Substitutions in a nanobody designed against an anti-sigma factor antagonist

The target is an anti-sigma factor antagonist from Betaproteobacteria: MSFEHYSSDEQGARLVSLKGRIDSATASAFEQAVQDLFATPGARALLDFAAVDYISSAGLRVVLMAAKRAKQAQGRLLLCSLPQHVREVFEISGFLKIIDSVTDRNEGFRQLAA

The starting binder is a nanobody (VHH): EVQLVESGGGLVQPGGSLRLSCAASGFTFSDYVMHWVRQAPGKGLEWIGRIIPLDVTDYAPSLKSLVTISRDNSKNTLYLQMNSLRAEDTATYYCVRLDILGVYDLLYHWGQGTTVTVSS

A model of the two together, with the target as the first chain:
Amino acid sequence: MSFEHYSSDEQGARLVSLKGRIDSATASAFEQAVQDLFATPGARALLDFAAVDYISSAGLRVVLMAAKRAKQAQGRLLLCSLPQHVREVFEISGFLKIIDSVTDRNEGFRQLAA
Amino acid sequence: EVQLVESGGGLVQPGGSLRLSCAASGFTFSDYVMHWVRQAPGKGLEWIGRIIPLDVTDYAPSLKSLVTISRDNSKNTLYLQMNSLRAEDTATYYCVRLDILGVYDLLYHWGQGTTVTVSS
């Protein structure tokens, strides 16, 4: 039960690629991966969930924190590539009503460039 | 420890209004999704609606024009405003916090319920 992440700067945005399980045991590592995304006003970030196996309420609260910081910084946060079982957690919680998601990285970069 | 205590139920005439309260403790109230659910005598559970972080609300389509969910984060209190009450609104009303432990692993924290009776 591990969590890994990789960050890169692409097309004027920060891409954070997430892998593994996001639960109460790994939420702190997830928070560290995203806590500084919006330190620069107007920052744009894309969280890629393609390799995420599992997310719990603890992980959703980290995403909420990032979304609040994006709003405060006048930046933009997008989620992409949500596997169906992960998307279902976001749907059950209602979080897709407050956080934008797109199909994949390419769509994410296109929207962040607009 | 999560605790949810509903209040405000009672006898109301048809066409009347009632506001129910749910006092919450043991968690960071503003960060959680909260639901209202009801159960009429002899019937199954009926979802009324929810309030999610940043106070966005979502309602059952059949009840959307009749109810309003709100909360006061400074008092850790969830509210359900009900208007134009009808006999079919007679039920026990519960506030519920959903805790998602995994996709297929959901834990519901229920209050004890408060009973509303709509009768002339």
């Amino acid at each position: 039960m591990s969590f890994e992440h990789y960050s890169s700067d692409e097309q004027g945005a920060r891409l954070v690629s997430l892998k593994g399980r996001i639960d109460s045991a790994t939420a702190s590592a997830f928070e560290q991966a995203v806590q500084d995304l919006f330190a620069t006003p107007g920052a744009r970030a894309l969280l890629d969930f393609a390799a995420v196996d599992y997310i719990s309420s603890a992980g959703l609260r980290v995403v909420l924190m990032a979304a609040k910081r994006a709003k405060q910084a006048q930046g933009r946060l997008l989620l992409c590539s949500l596997p169906q079982h992960v998307r279902e957690v976001f749907e059950i919680s209602g979080f897709l009503k407050i956080i934008d998601s797109v199909t994949d990285r390419n769509e994410g970069f296109r929207q962040l460039a607009a | 420890e999560v605790q949810l205590v509903e209040s405000g139920g009672g006898l109301v005439q048809p066409g009347g209004s009632l506001r129910l309260s749910c006092a919450a403790s043991g968690f960071t109230f503003s960060d959680y999704v909260m639901h209202w659910v009801r159960q009429a005598p002899g019937k199954g559970l009926e979802w009324i609606g929810r309030i999610i972080p940043l106070d966005v609300t979502d309602y059952a389509p059949s009840l959307k024009s009749l109810v309003t969910i709100s909360r006061d984060n400074s008092k850790n209190t969830l509210y359900l405003q009900m208007n134009s009450l009808r006999a079919e609104d007679t039920a026990t009303y519960y506030c519920v916090r959903l805790d998602i432990l995994g996709v297929y692993d959901l834990l519901y924290h229920w209050g004890q319920g408060t009973t509303v009776t709509v009768s002339s």

Residues are numbered sequentially along each chain, not by an antibody scheme. All structures and outcomes come from computer prediction rather than measurement, and real binding may differ.

The site is mostly helical. The target's Leu64, Val89, Ile92, Phe95 and Ile98 offer hydrophobic surface, accompanied by polar Tyr54 and Ser57 and positively charged Arg61, Lys68 and Lys97. The nanobody's first binding loop, CDR1, initially meets target Arg61 and Lys68. CDR2 lies against Leu64 and the stretch from Ile92 to Ile98, and CDR3 reaches Tyr54, Ser57, His85 and Val89. Each round modifies the parent, the best design so far.

1. Changing arginine 50 to asparagine, isoleucine 52 to leucine and isoleucine 100 to threonine gives a far poorer predicted binder. In the parent, Arg50 hydrogen bonds to the backbone of target Ile92, Ile52 rests on target Gly94 and Lys97, and Ile100 meets target Val89. Asparagine has less reach and threonine less hydrophobic surface, but the variant cannot be placed reliably, so these remain possible causes.

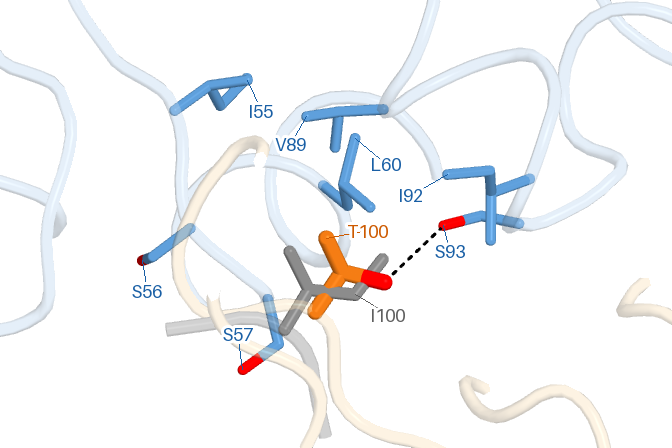
Isoleucine 100 to threonine near target Ser57 and Val89, with the old side chain gray, the new one orange and target residues blue. The close-ups each come from a single predicted structure, whose polar contacts are dashed; some don't hold up in repeat predictions, and the text doesn't count them.

2. With arginine 50 changed to histidine, valine 56 to isoleucine and leucine 98 to serine, the design is predicted to bind far worse. The parent's Val56 contacts target Ile98, while its own Leu98 grazes target Ile92. No dependable complex emerges. Histidine may be too short to keep arginine's hydrogen bond.

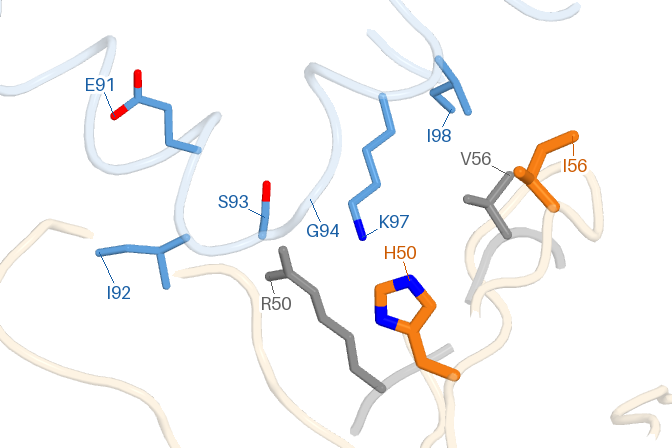
Arginine 50 to histidine and valine 56 to isoleucine, beside target Ile92, Lys97 and Ile98.

3. Changing leucine 54 to phenylalanine and tyrosine 104 to histidine gives a better predicted binder. Binder Leu54 lay against target Lys68, whereas Phe54 also reaches target Leu64, Ala67 and Ile98. Binder position 104 loses a faint contact with target Glu88, Gly102 its hydrogen bond to target Tyr54, and Val103 its contact with target Val89. The ring's wider hydrophobic coverage plausibly outweighs these losses, although neither substitution is tested alone. Both enter the new parent.

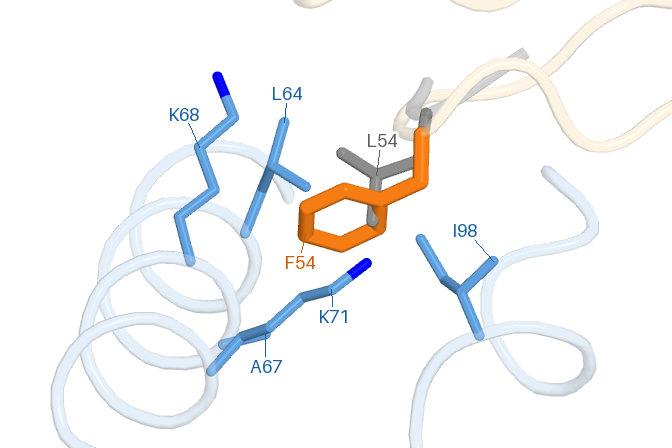
Leucine 54 to phenylalanine among target Leu64, Ala67, Lys68 and Ile98.

4. Changing isoleucine 52 to glutamine and phenylalanine 54 back to leucine yields a far poorer predicted binder. This removes the new ring and puts a polar amide where binder Ile52 touched target Gly94 and Ile98. Lost hydrophobic contact is a likely cause, though the variant's placement is uncertain.

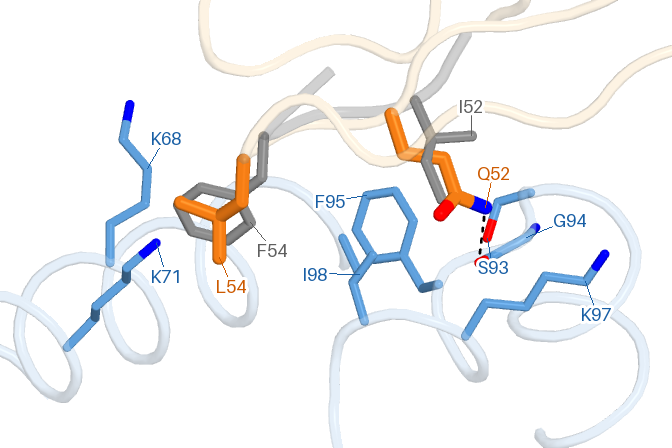
Isoleucine 52 to glutamine and phenylalanine 54 to leucine, near target Lys68, Gly94 and Ile98.

5. A variant taking proline 53 to tryptophan and isoleucine 100 to leucine is predicted to bind worse. The parent's Pro53 fits against target Leu64 and Phe95, and its Ile100 against target Val89, Ile92 and Ser93. Both replacements are hydrophobic, suggesting that shape matters, but no trustworthy structure shows how.

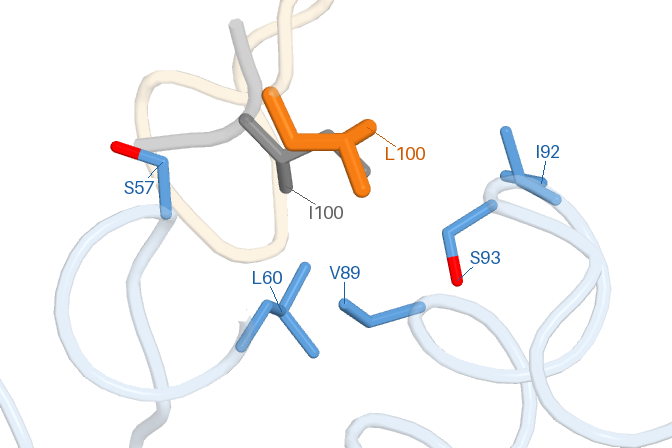
Isoleucine 100 to leucine beside target Ser57, Val89 and Ile92.

6. Changing aspartate 31 to lysine, valine 56 to asparagine and aspartate 99 to tyrosine makes a far poorer predicted binder. Binder Asp31 formed a salt bridge with target Lys68, Val56 contacted target Ile98, and Asp99 brushed target Ser57. The new contacts are unresolved, but lysine could be repelled by this basic patch, and asparagine is a poor partner for isoleucine.

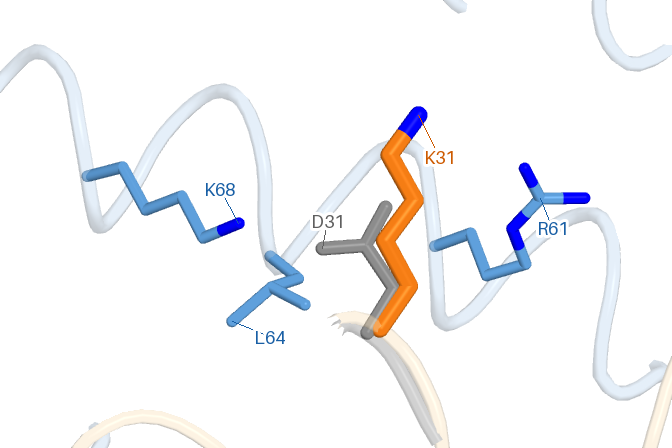
Aspartate 31 to lysine near target Arg61 and Lys68, with the variant laid onto the parent's pose.

7. With aspartate 31 changed to isoleucine and valine 103 to isoleucine, the nanobody is predicted to bind worse. The first substitution removes the charge that paired with target Lys68, and the second enlarges a side chain lying against target Glu88. The model finds no convincing arrangement, and the lost charge may be responsible.

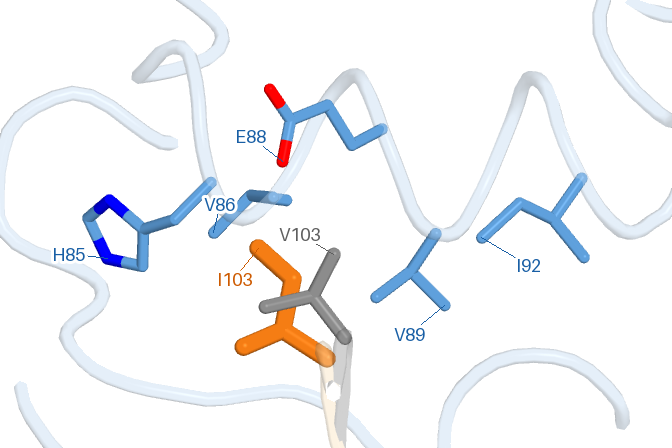
Valine 103 to isoleucine near target His85, Glu88 and Val89.

8. Changing isoleucine 52 to valine and glycine 102 to valine gives a poorer predicted binder. The shorter Val52 keeps target Gly94 but loses target Ile98, which binder Pro53 now contacts. Where glycine made only glancing contact, binder Val102 gains a backbone hydrogen bond to target Tyr54. These gains may not repay the reduced packing at position 52.

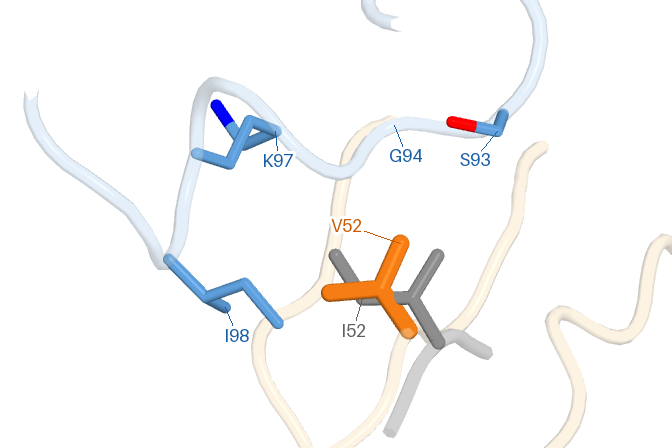
Isoleucine 52 to valine beside target Gly94 and Ile98.

9. Changing tyrosine 32 to phenylalanine and arginine 50 to lysine produces a poorer predicted binder. The parent's Tyr32 lies against target Arg61, and its Arg50 bonds to the target Ile92 backbone. Both substitutions are conservative but reduce hydrogen bonding capacity. Without a reliable complex, the cause stays open.

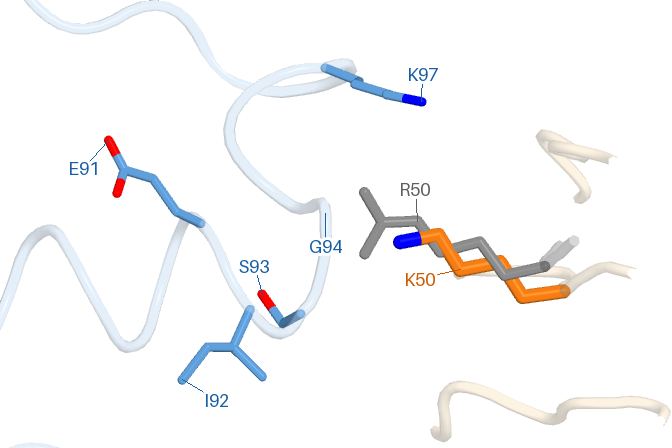
Arginine 50 to lysine near target Glu91, Ile92 and Ser93.

10. A design taking proline 53 to isoleucine and glycine 102 to asparagine is predicted to bind far worse. Binder Pro53 sat on target Leu64 and Phe95, while Gly102 skimmed target Tyr54 and Val89. Proline restricts a backbone and glycine frees it, so both loops may change shape, though the modelled complex is too uncertain to tell.

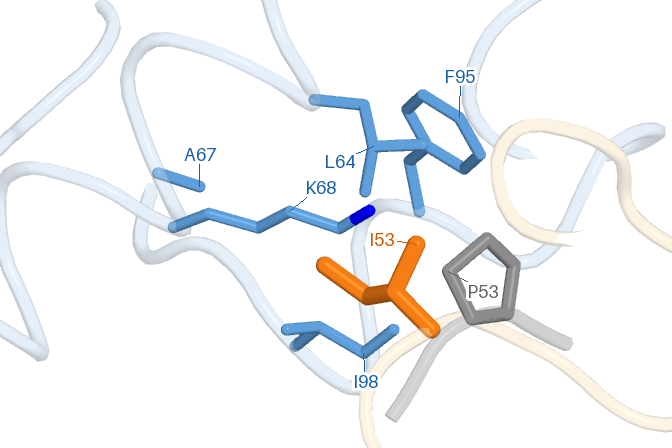
Proline 53 to isoleucine near target Leu64 and Phe95.

11. Changing isoleucine 52 to histidine and aspartate 99 to tyrosine gives a poorer predicted binder. Binder His52 retains target Gly94 and Ile98, Tyr99 makes fuller contact with target Ser57, and Asp31 gains a salt bridge to target Arg61. These contacts do not explain the decline.

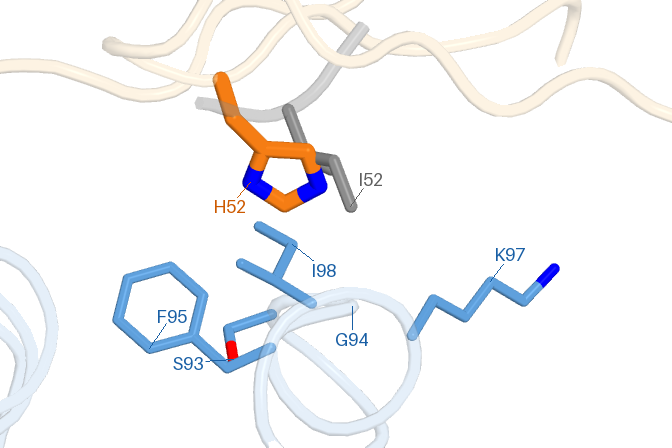
Isoleucine 52 to histidine beside target Gly94 and Ile98.

12. With valine 33 changed to histidine and aspartate 58 to glutamine, the design is predicted to bind far worse. Binder Val33 rested on target Ser93 and Phe95, and Asp58 on target Lys97. Histidine may crowd the first spot, and glutamine removes a complementary charge from the second. No firm placement is available to check either idea.

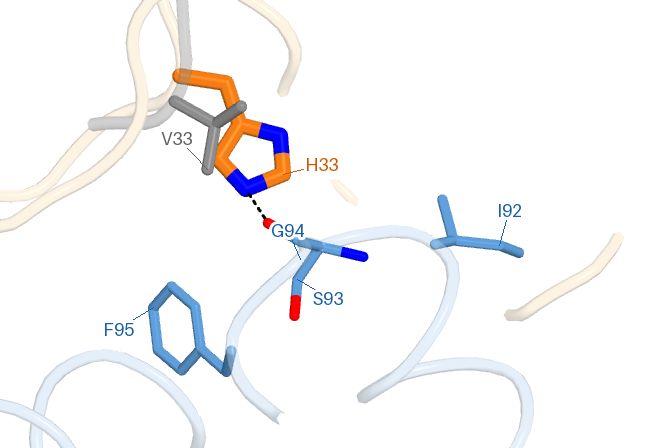
Valine 33 to histidine near target Ser93 and Phe95.

13. Changing aspartate 31 to glutamate and glycine 102 to isoleucine yields a poorer predicted binder. The longer acid keeps target Leu64 but moves its salt bridge from target Lys68 to Arg61. Binder Ile102 adds packing and a backbone hydrogen bond to target Tyr54. Nothing in these contacts clearly accounts for the result.

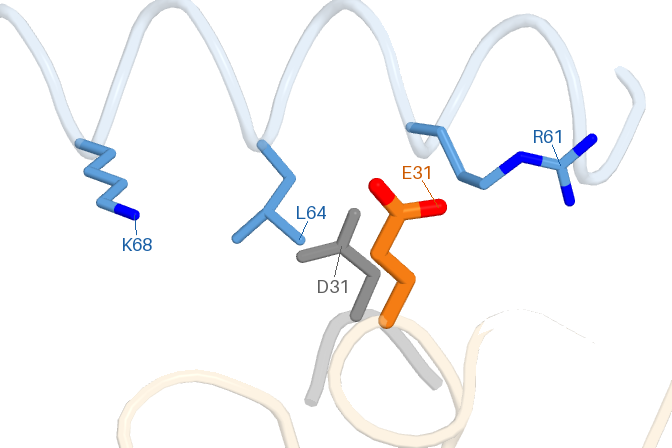
Aspartate 31 to glutamate among target Arg61, Leu64 and Lys68.

14. Changing phenylalanine 29 to aspartate, aspartate 31 to isoleucine and valine 103 to isoleucine gives a far better predicted binder. Binder Phe29 had no stable contact, whereas Asp29 makes a backbone hydrogen bond to target Arg61. Binder Ile31 trades target Leu64 and Lys68 for packing on Arg61 and a backbone bond to Ser57. Binder Ile103 leaves target Glu88 for Tyr54, Ile55, His85, Val86 and Val89, pairing backbones with Ile55. The backbone pairing with target Ser57 passes from binder Ile100 to Leu101, and binder Arg50 loses its hydrogen bond. Only Asp29 separates this design from round 7, so it is decisive alongside the two isoleucines, perhaps by restoring negative charge near target Arg61. All three substitutions carry forward.

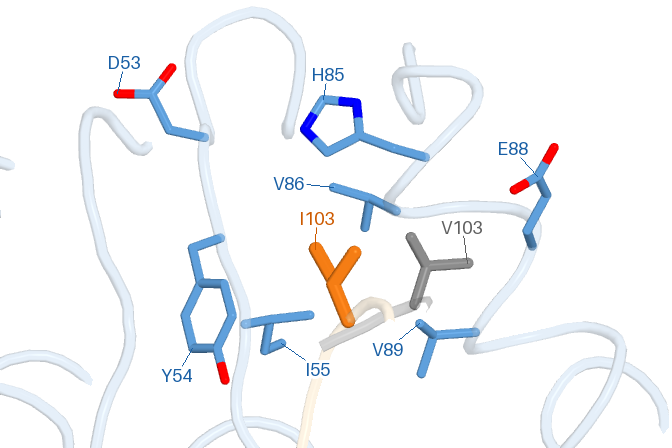
Valine 103 to isoleucine among target Tyr54, Ile55, His85, Val86 and Val89.

15. A variant taking isoleucine 31 to asparagine and valine 56 to tyrosine is predicted to bind far worse. Binder Asn31 still touches target Arg61 but loses the bond to Ser57, and Tyr56 leans on target Lys97, which valine only grazed. Backbone bonds from binder Asp29 to target Arg61 and from binder Leu101 to target Ser57 disappear, suggesting that the previous rearrangement is partly undone.

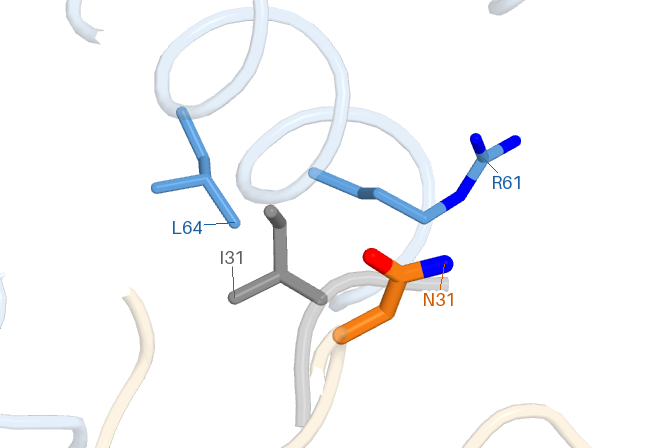
Isoleucine 31 to asparagine near target Arg61 and Leu64, with the parent laid onto the new pose.

16. Changing glycine 102 to tyrosine and tyrosine 108 to leucine makes a poorer predicted binder. Binder Tyr102 settles against target Tyr54, while position 108 loses its light touch on target Ile92. Binder Arg50 regains its hydrogen bond, and Val33 and Ile52 gain target Phe95, but packing on target Ile92, Ser93 and Gly94 diminishes. This mixed exchange points to no single cause.

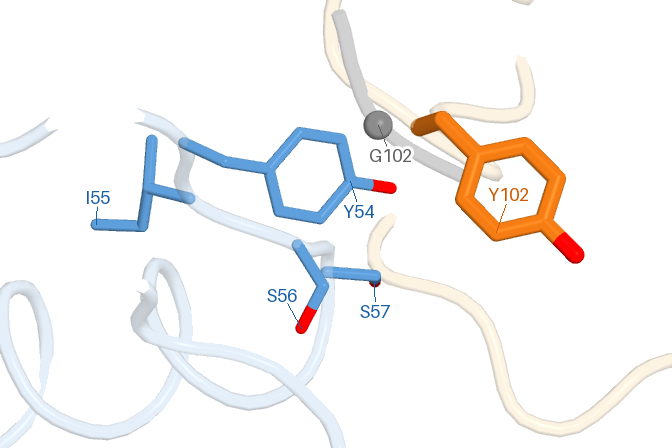
Glycine 102 to tyrosine beside target Tyr54 and Ser57.

17. With isoleucine 31 changed to proline, arginine 50 to lysine and tyrosine 108 to histidine, the design is predicted to bind far worse. Binder Pro31 spreads over target Ser57, Leu60, Arg61, Leu64 and Phe95, but binder positions 31 and 100 both lose backbone bonds to Ser57. Binder Lys50 makes only marginal contact, as arginine did, and His108 makes none that lasts. Lost hydrogen bonds or proline's rigidity may offset the broader packing.

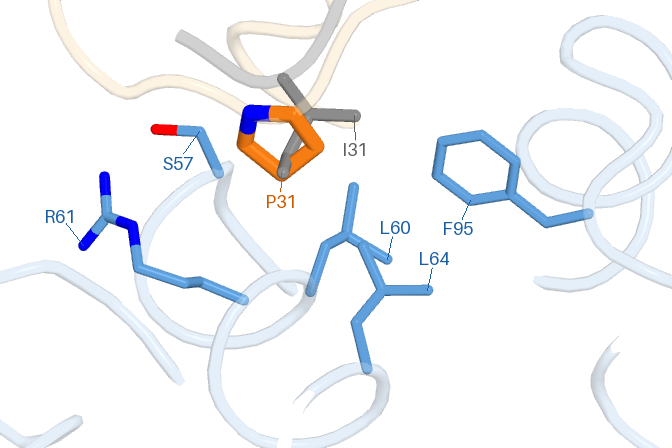
Isoleucine 31 to proline among target Ser57, Leu60, Arg61, Leu64 and Phe95.

18. Changing isoleucine 31 to leucine and glycine 102 to aspartate gives a better predicted binder. Binder Leu31 extends beyond target Arg61 to cover Ser57, Leu60, Leu64 and Phe95, and Asp102 turns a glancing contact with target Tyr54 into packing and a hydrogen bond. Binder Ser30 gains a backbone bond to target Arg61, and Arg50 again bonds to target Ile92. Proline reached the same residues and also lost the bonds from positions 31 and 100 to target Ser57, so leucine's freer backbone or the accompanying substitutions may explain the difference. Both substitutions are kept, with their contributions unseparated.

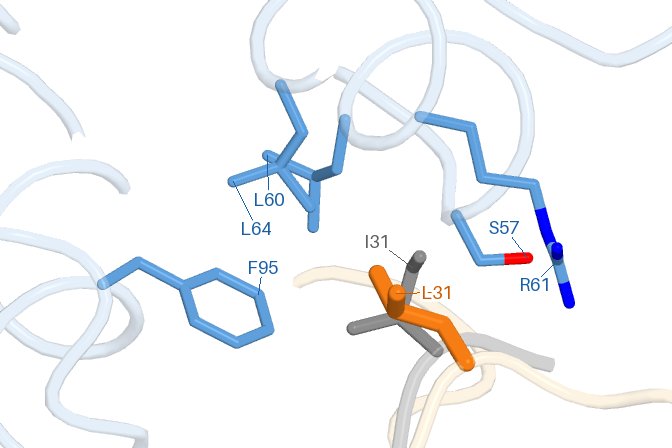
Isoleucine 31 to leucine among target Ser57, Leu60, Arg61, Leu64 and Phe95.

19. Changing arginine 50 to asparagine, valine 56 to proline and leucine 101 to valine produces a far poorer predicted binder. Binder Asn50 loses the bond to the target Ile92 backbone, and Val101 loses leucine's backbone bonds to target Ser57. Binder Pro56 keeps target Ile98, but Phe54 slips off it. The missing hydrogen bonds are a plausible cause, and the parent stands.

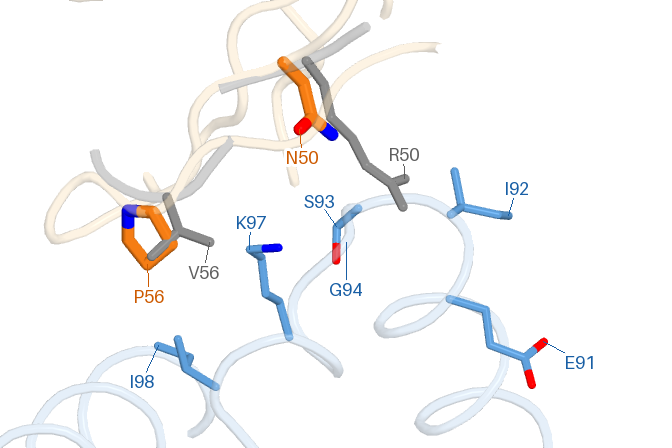
Arginine 50 to asparagine and valine 56 to proline, near target Ile92, Ser93 and Ile98.

The best design comes from round 18 and is predicted to bind far better than the starting nanobody, from which it differs by Asp29, Leu31, Phe54, Asp102, Ile103 and His104. Its sequence is: EVQLVESGGGLVQPGGSLRLSCAASGFTDSLYVMHWVRQAPGKGLEWIGRIIPFDVTDYAPSLKSLVTISRDNSKNTLYLQMNSLRAEDTATYYCVRLDILDIHDLLYHWGQGTTVTVSS

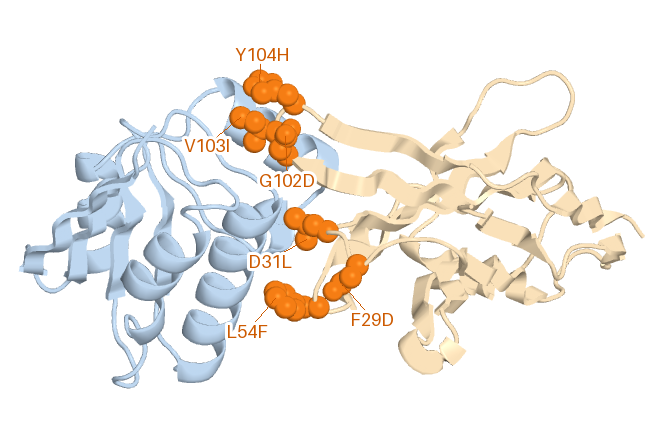
The final complex, with the target pale blue, the binder pale orange and side chains that differ from the start as orange spheres.

The predictions favor a binder that covers the target's Leu64, Phe95 and Ile98 with well-fitted hydrophobic side chains: leucine at 31, valine at 33 and 56, isoleucine at 52, proline at 53 and an aromatic ring at 54. Isoleucine at 103 covers a second patch around target Ile55, Val86 and Val89. Around this packing, they favor an acid at 29, which forms a salt bridge with target Arg61 in the final model, aspartate at 102 for target Tyr54, arginine at 50 for the target Ile92 backbone, and a backbone at 101 positioned to bond with target Ser57.

Because substitutions come in groups, the warnings are tentative. The predictions disfavor replacing binder Arg50, Ile52, Pro53 or Val56, putting polar groups against the hydrophobic patch, and leaving CDR1 without an acid to face the target's basic residues.